Target: an Rrf2 family transcriptional regulator from Gemmatimonadota.

Target sequence: MSRTAEHAVRALLYLAVNGPESVKASTIARELGAPANYMSKTLHALASAGILSSRRGPTGGFRLDVDPDRLTLADIIEVVDDPAPKDMCLVGNARCSDRTPCALHGRWKKVSNRVWEPLRSTTLADLLDGAGTTTT

Starting binder sequence: GKEEAEKILRMKEEAIEKVNSMSDEELRKEFPKVAEEYKENPKYAVVYFWAMIQITYVLKKRRERKEKKNKNQ

The two are predicted to dock like this:
């Protein structure tokens, strides 16, 4: 999970808590401590994917356009990150695959699934519950 | 490099094992501690954010298993 994906998830959590009203990219960037141009680019990518809607004008901004219970973390990562991680192999082999396996291919495939299973199974709504609410 | 990638992977594996060994109550107490480490440790922030995800996932799976068991009862 990249820094970009981390910021995307945090922006979506912010919008889920502060919805249903649209929030400007500059407001989100300020609240998260992220550069404004970078945040705007990330939010537009999420809007192009249909995760957010955007509205122009003085009252415009971004809001969630999907049910948080149905949006997985893997969905977010695939929108904002390159889906093919640049480091596919633990031992520095750039292209580890079933066709060109390294000595650790089987172990790496097993570990990779353990990393991705939580991402495919955890929704934005699950994080909202974990991040500050399930508490007491 | 290679050494840092191995360290990060080992930290993620250790987090998975630790979280799986903890009770639901222990996990709920652990979550804010991990969130604090996330804020205080930018070098490994991605590992601590991963740990928060793992806690959330484990609590969800345990709740789903209990609900399935109760429904079958």
């Amino acid at each position: 999970m990249s820094r970009t994906a981390e910021h995307a998830v945090r922006a979506l959590l912010y919008l889920a808590v502060n919805g249903p009203e649209s929030v400007k990219a500059s407001t989100i960037a300020r609240e998260l401590g992220a550069p404004a141009n970078y945040m705007s680019k990330t939010l537009h990518a999420l809007a192009s994917a249909g995760i957010l809607s955007s509205r122009r004008g003085p009252t415009g901004g971004f809001r969630l356009d999907v049910d948080p219970d149905r949006l997985t973390l893997a969905d977010i990562i695939e929108v904002v990150d390159d889906p093919a991680p640049k480091d596919m192999c633990l031992v520095g082999n750039a292209r580890c695959s079933d066709r060109t396996p390294c000595a650790l291919h089987g172990r790496w495939k097993k570990v990779s699934n353990r990393v991705w299973e939580p991402l495919r199974s955890t929704t934005l709504a699950d994080l909202l519950d974990g991040a500050g609410t399930t508490t007491t | 490099g290679k050494e840092e990638a191995e360290k990060i992977l080992r930290m993620k594996e250790e987090a998975i094992e630790k979280v799986n060994s903890m009770s639901d109550e222990e996990l709920r107490k652990e979550f804010p501690k991990v969130a604090e480490e996330y804020k205080e440790n930018p070098k490994y922030a991605v590992v601590y954010f991963w740990a928060m995800i793992q806690i959330t996932y484990v609590l969800k799976k345990r709740r789903e298993r209990k609900e399935k068991k109760n429904k079958n009862q």

Every structure and outcome here is a computer prediction, and none comes from a binding measurement.

## Mutant 1

The binder changes from E to W at position 13 and from Q to R at position 54. E13, on its first helix, grazes target R107 and V111, while Q54, on its third, grazes target P118. How does this mutant compare with the starting design?

Result: It is predicted to underperform, and its placement on the target is uncertain. Both substitutions add bulk and shift the charge toward positive, which may be unwelcome on an arginine-bearing surface, but their effects cannot be separated.

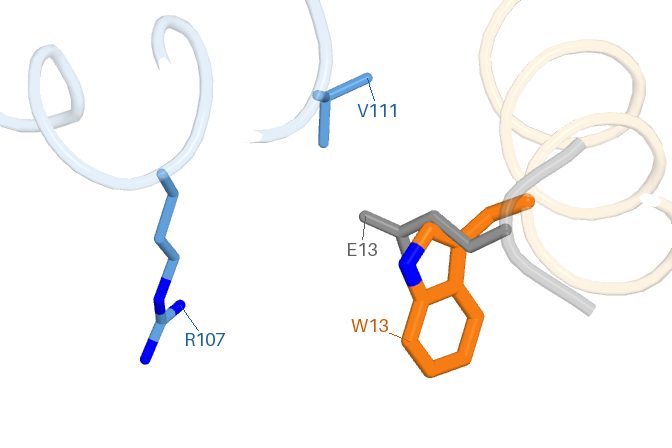
E to W at binder position 13 near target R107 and V111, with the old side chain gray, the new one orange and target residues blue. Dashes in these pictures mark polar contacts in a single prediction; the text goes by what most predictions agree on, which may be fewer bonds.

## Mutant 2

The substitutions are R to A at position 28 and Y to N at position 57. Binder R28, on the second helix, has no stable target contact, while Y57, on the third, rests against target E117, P118 and S121. Is the predicted binder better, worse or equivalent?

Result: Worse, with no reliable bound arrangement predicted. Asparagine cannot cover the surface that a tyrosine ring does, making position 57 the likelier cause, although position 28 may contribute.

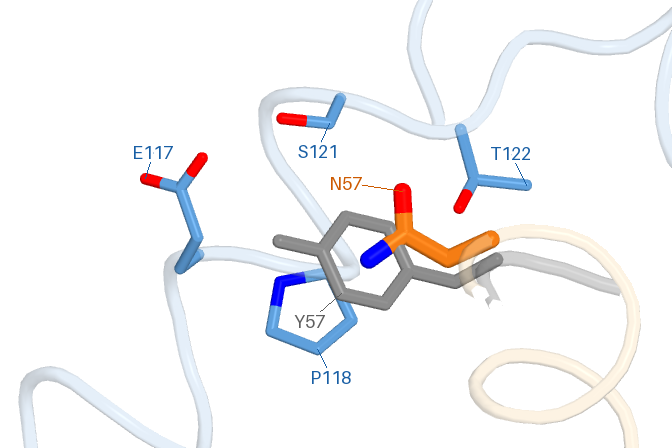
Y to N at binder position 57, overlaid on the earlier design's pose, with target E117, P118, S121 and T122.

## Mutant 3

This mutant has F to K at position 31 and F to H at position 49. Binder F31, on the second helix, lies against target G130 and A131. F49, on the third, touches target M1, E6 and V9. Is the target expected to be held more firmly?

Result: No, less firmly, and the model cannot settle on a position for the binder. Two hydrophobic rings give way to polar side chains, so lost nonpolar packing is plausible, though this pair cannot show which site matters.

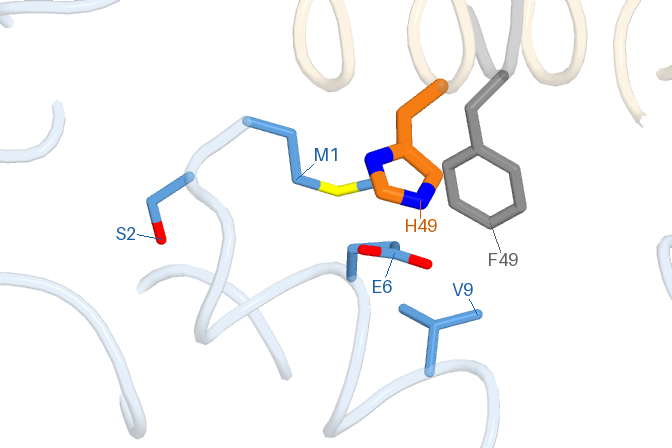
F to H at binder position 49, with target M1, S2, E6 and V9.

## Mutant 4

Here the binder takes E to D at position 13 and K to R at position 61. E13 lightly touches target R107 and V111, and K61, on the third helix, just reaches target S121. What does this do to the modelled strength of the complex?

Result: It weakens it, and the binding geometry becomes uncertain. Both charges are preserved, and such faint contacts explain little. Aspartate's shorter reach and lower helix propensity could matter, but so could the arginine.

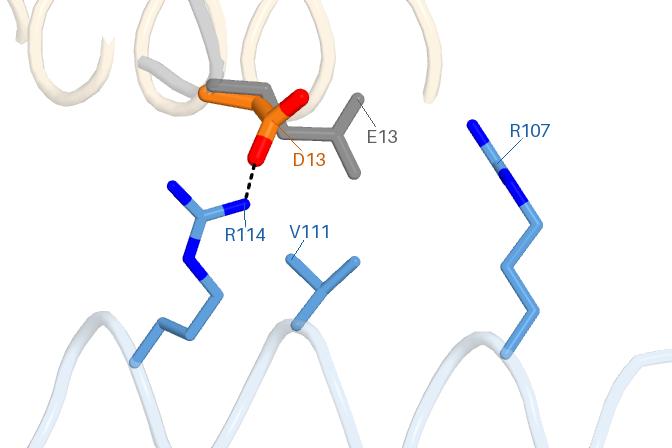
E to D at binder position 13, with target R107, V111 and R114.

## Mutant 5

The only substitution is K to E at position 60, on the binder's third helix. K60 lies against target D126, forms a salt bridge with it and hydrogen-bonds to the backbone of target S121. Is predicted binding gained or reduced?

Result: Reduced, with no trustworthy docking. Glutamate would put a negative charge beside D126 and cannot donate a hydrogen bond to a backbone carbonyl, so it probably forfeits both interactions.

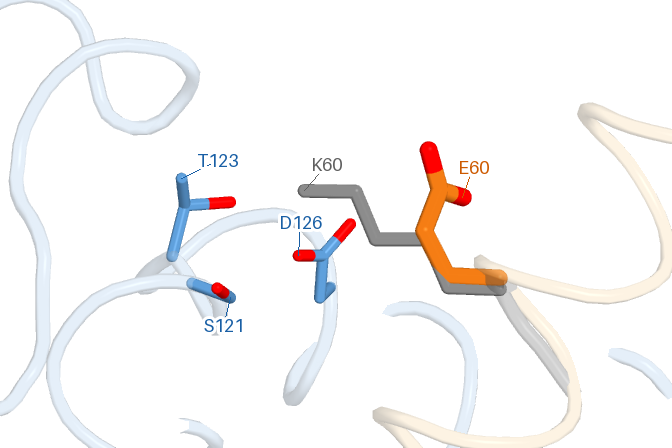
K to E at binder position 60, overlaid on the earlier design's pose, with target S121, T123 and D126.

## Mutant 6

The binder changes from F to A at position 49, where the ring meets target M1, E6 and V9. Is this mutant predicted to be better, worse or the same?

Result: Worse, and where it would sit is unclear. A methyl group probably leaves empty the space that the ring fills against M1 and V9. This single substitution shows that the prediction depends on position 49.

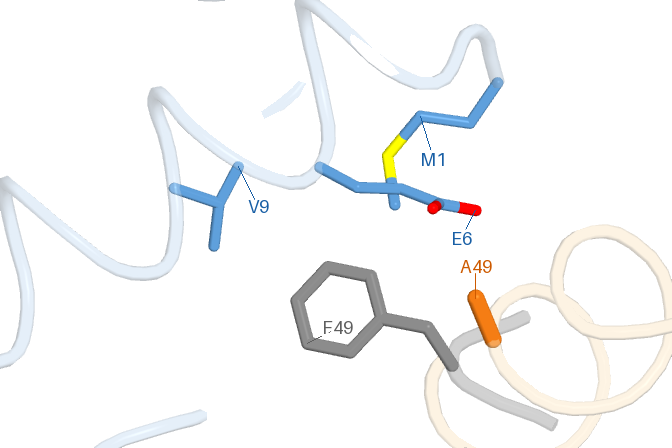
F to A at binder position 49, with target M1, E6 and V9.

## Mutant 7

The substitutions are E to K at position 6 and Y to I at position 57. Binder E6, on the first helix, touches target L90, and Y57 covers target E117, P118 and S121. How does this mutant compare with the best design so far, still the starting sequence?

Result: It is predicted to underperform, without a dependable placement. Isoleucine, like asparagine, lacks a flat ring to lay against P118. However, both substitutions at position 57 come with a second change, and the charge reversal at position 6 could be responsible here.

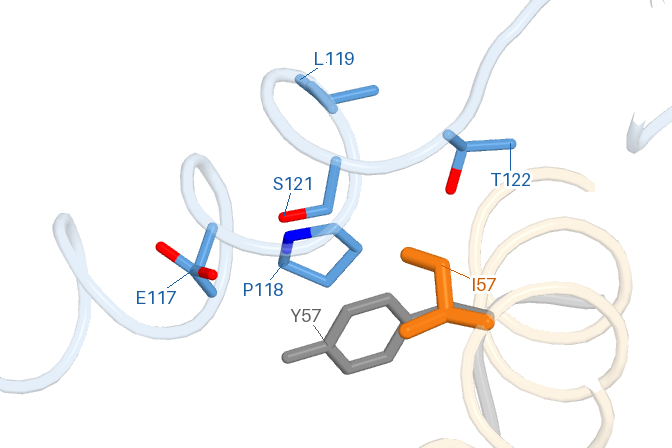
Y to I at binder position 57, overlaid on the earlier design's pose, with target E117, P118, L119, S121 and T122.

## Mutant 8

This mutant has F to W at position 31, where the binder meets target G130 and A131. Is the predicted binder better, worse or equivalent?

Result: About equivalent, so F31 stays. W31 keeps both contacts and reaches target T133, while binder Q54 settles against target P118. The target's loop here seems to accommodate a larger ring without rewarding it.

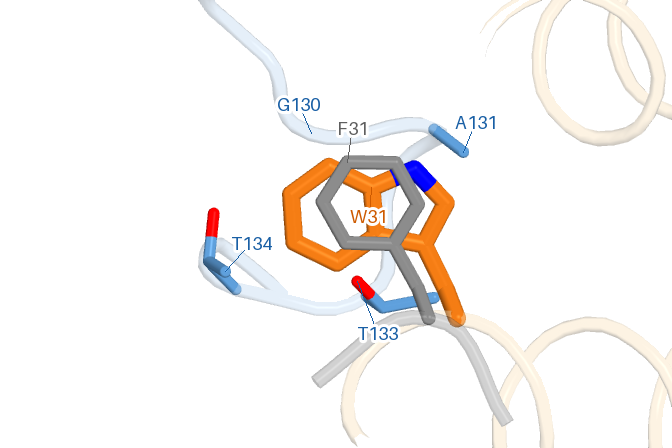
F to W at binder position 31, with target G130, A131, T133 and T134.

## Mutant 9

The substitution is F to Y at position 49, adding a hydroxyl to the binder ring that contacts target M1, E6 and V9. Is the target expected to be held more firmly?

Result: No, less firmly, and no convincing complex emerges. The hydroxyl may crowd the site or be buried without a partner. Together with the alanine and histidine mutants, this suggests a need for phenylalanine's size and nonpolar character.

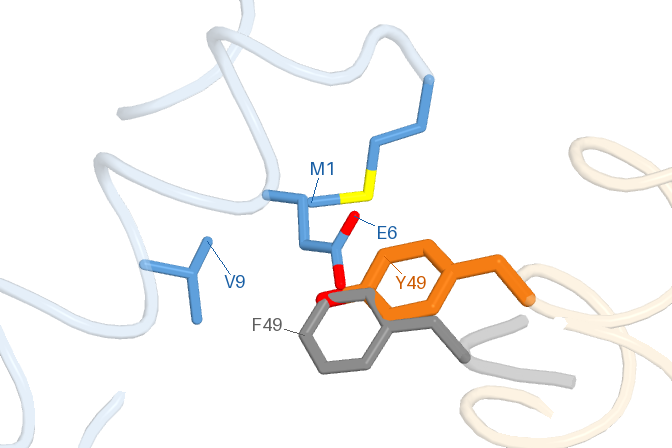
F to Y at binder position 49, with target M1, E6 and V9.

## Mutant 10

The binder takes F to Q at position 31, replacing the ring beside target G130 and A131. What happens to the modelled strength of the complex?

Result: Nothing notable, and the substitution is not kept. Q31 only brushes G130. Binder F49 gains target R10, while W50 loses target L119. Position 31 appears tolerant, which points toward the histidine as the problem in mutant 3, although lysine is not tested alone.

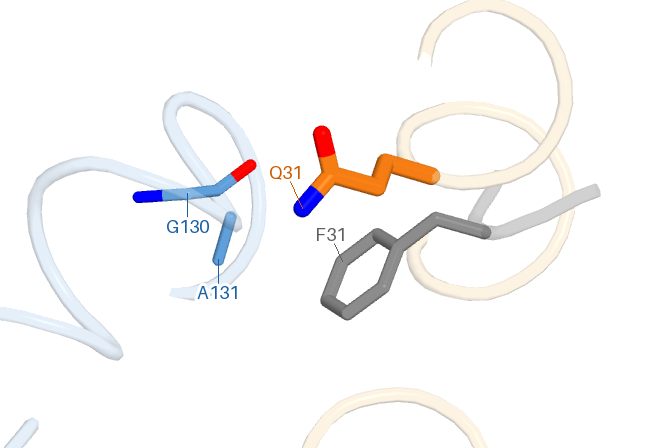
F to Q at binder position 31, with target G130 and A131.

## Mutant 11

The substitutions are A to T at position 15 and T to I at position 56. Binder A15, on the first helix, has no lasting target contact. T56, on the third, sits against target D126 and L127. Is predicted binding gained or reduced?

Result: Gained, by a large margin, and both substitutions carry forward in the new best design so far. T15 also stays clear of the target, while I56 keeps D126 and L127 and adds G130. Binder V46 gains target S2 and R3, F49 gains R10, and F31 loses G130. Isoleucine probably suits the nonpolar L127 better than threonine does, but an indirect contribution from T15 remains possible.

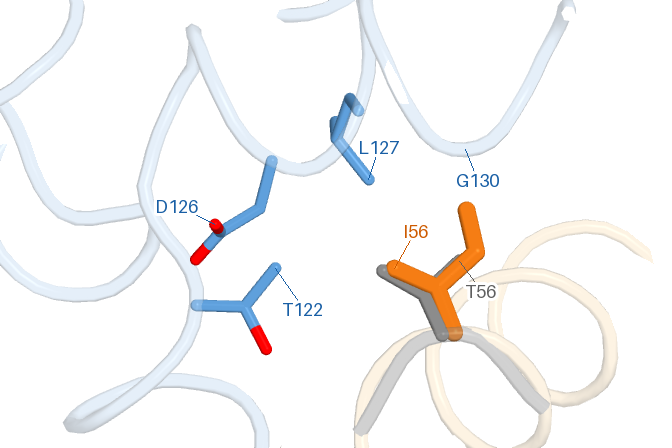
T to I at binder position 56, with target T122, D126, L127 and G130.

## Mutant 12

This mutant has K to E at position 39, a site on the binder's second helix with no persistent target contact. Is it predicted to be better than, worse than or the same as mutant 11?

Result: Much worse. E39 makes no stable contact either, so the contacts do not explain the drop. The charge reversal might disturb the binder's own fold or its longer-range electrostatics.

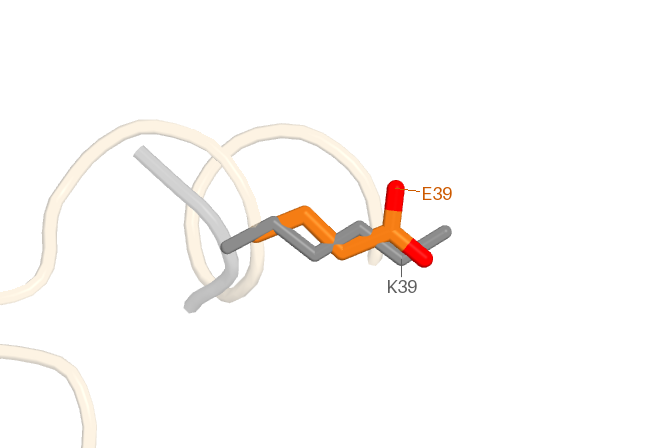
K to E at binder position 39, with no target residue close enough to be drawn.

## Mutant 13

The substitution is E to G at position 13. In the best design so far, binder E13 forms a salt bridge with target R107 and lies against V111. How does the mutant compare with that design?

Result: It is predicted to underperform badly. G13 keeps neither contact. Binder E6 also loses target L104, L9 loses R107, and V46 loses S2. Glycine removes the charge pair and may loosen the helix. A need for glutamate's charge and reach would also fit the tryptophan and aspartate mutants.

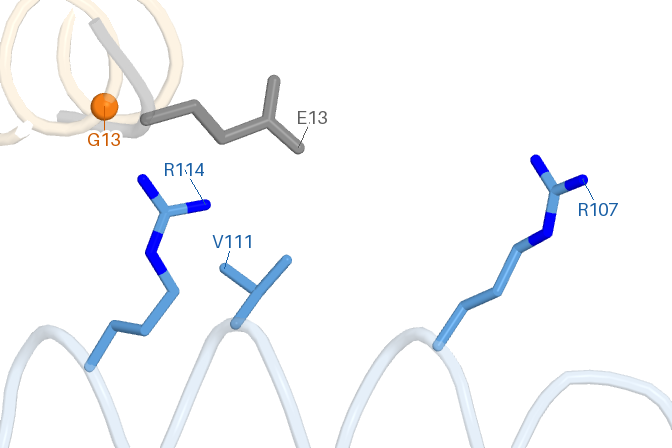
E to G at binder position 13, with target R107, V111 and R114.

## Mutant 14

The binder takes E to I at position 17 and I to V at position 56. E17, on the first helix, forms a salt bridge with target R114, and I56 contacts target D126, L127 and G130. Is the predicted binder better, worse or equivalent?

Result: Far worse. I17 has no stable target contact, whereas V56 keeps the same partners. Binder L59 gains target A131, but L9 loses R107, and V46 loses M1 and R3. The broken salt bridge is a plausible cause, though valine's smaller size may also count.

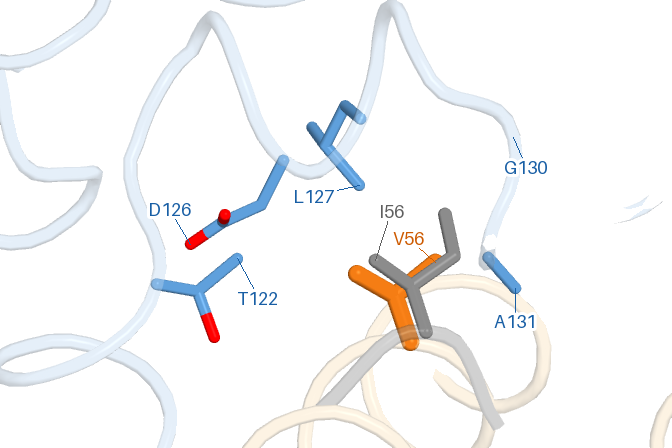
I to V at binder position 56, with target T122, D126, L127, G130 and A131.

## Mutant 15

The substitution is V to G at position 46, on the binder's third helix, where valine presses against target M1, S2 and R3. Is the target expected to be held more firmly than by mutant 11?

Result: Yes, more firmly, and G46 joins the best design so far. It only skims M1. Binder K12 gains target V115, R28 gains G132, and F31 gains T133, while E6 loses L104, L9 loses R107, and I56 loses D126. Removing the side chain may give the target's N-terminus room and let the binder settle differently, though these mixed shifts offer no clear explanation.

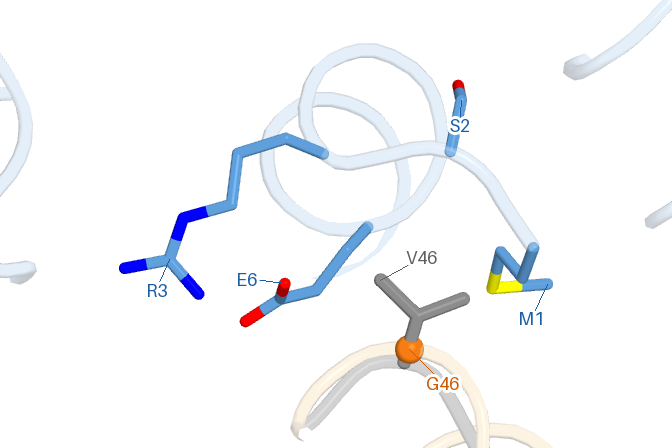
V to G at binder position 46, with target M1, S2, R3 and E6.

## Mutant 16

This mutant has K to Y at position 12, on the binder's first helix, where lysine now touches target V115. What does this do to the modelled strength of the complex?

Result: It strengthens it, and Y12 is carried into the new best design so far. Tyrosine lies against target V111 and V115 and hydrogen-bonds to the backbone of M1. Binder A5 gains target L90, and E6 gains L104 and a salt bridge with R107. Meanwhile K2 loses V91, I53 loses T122, and L59 loses A131. The ring probably suits the two valines, while its hydroxyl secures the target's N-terminus.

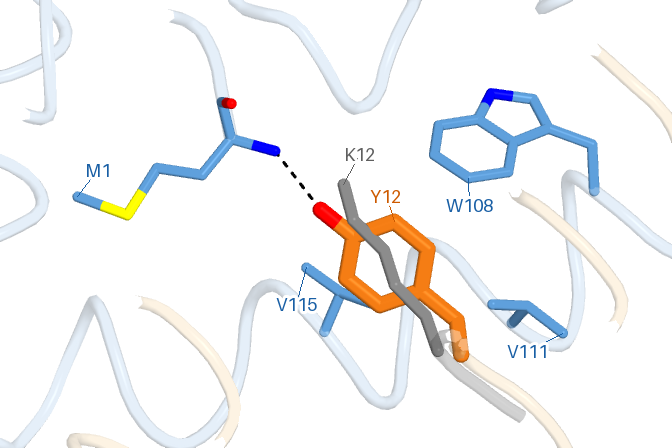
K to Y at binder position 12, with target M1, W108, V111 and V115.

## Mutant 17

The substitution is Y to M at position 12, where binder Y12 contacts target V111 and V115 and hydrogen-bonds to the M1 backbone. Is predicted binding gained or reduced relative to mutant 16?

Result: Greatly reduced. M12 still touches both valines but lacks the hydrogen bond. Binder I56 regains target D126, yet W50 loses P118, L119 and its hydrogen bond to the V115 backbone. Nonpolar contact alone seems insufficient, and tyrosine's rigid ring and hydroxyl may also help hold W50 in place.

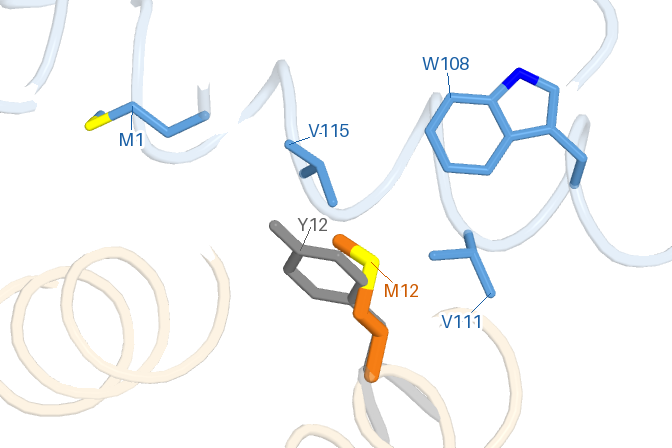
Y to M at binder position 12, with target M1, W108, V111 and V115.

## The resulting design

The overall best is mutant 16, which carries K to Y at position 12, A to T at position 15, V to G at position 46 and T to I at position 56. It is predicted to bind far better than the starting design, and its interface is modelled with confidence.

Final sequence: GKEEAEKILRMYEETIEKVNSMSDEELRKEFPKVAEEYKENPKYAGVYFWAMIQIIYVLKKRRERKEKKNKNQ

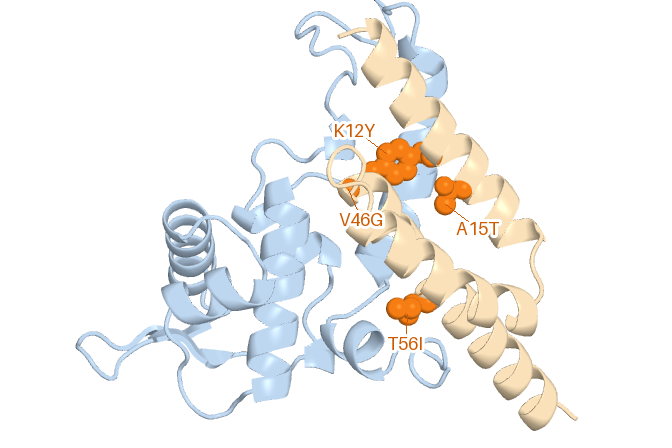
The whole final complex, with the target pale blue, the binder pale orange and side chains that differ from the start as orange spheres.

## What this target wants

The predictions favor a largely hydrophobic interface carried by the binder's first and third helices. On the third, they favor phenylalanine at position 49 against target M1 and V9, and minimal bulk at position 46. Isoleucine at 56 beside target L127 and tyrosine at 57 against P118 also appear favored, though the evidence comes from paired substitutions. On the first helix, they favor tyrosine at 12, which covers target V111 and V115 and bonds to the M1 backbone. Binder L9, W50 and I53 supply further nonpolar packing but are never varied.

Around this core, the predictions favor complementary charges, most clearly binder E13 with target R107 and binder K60 with target D126. Binder E6 with target R107 and binder R63 with target D129 add salt bridges in the final model, and keeping E17 near target R114 looks prudent.

Binder position 31 tolerates tryptophan or glutamine without predicted gain. The predictions argue against shrinking F49 or making it more polar, removing the side chain at 13, replacing Y12 with methionine, and reversing the charge of K60 or of K39, even though K39 makes no stable contact with the target.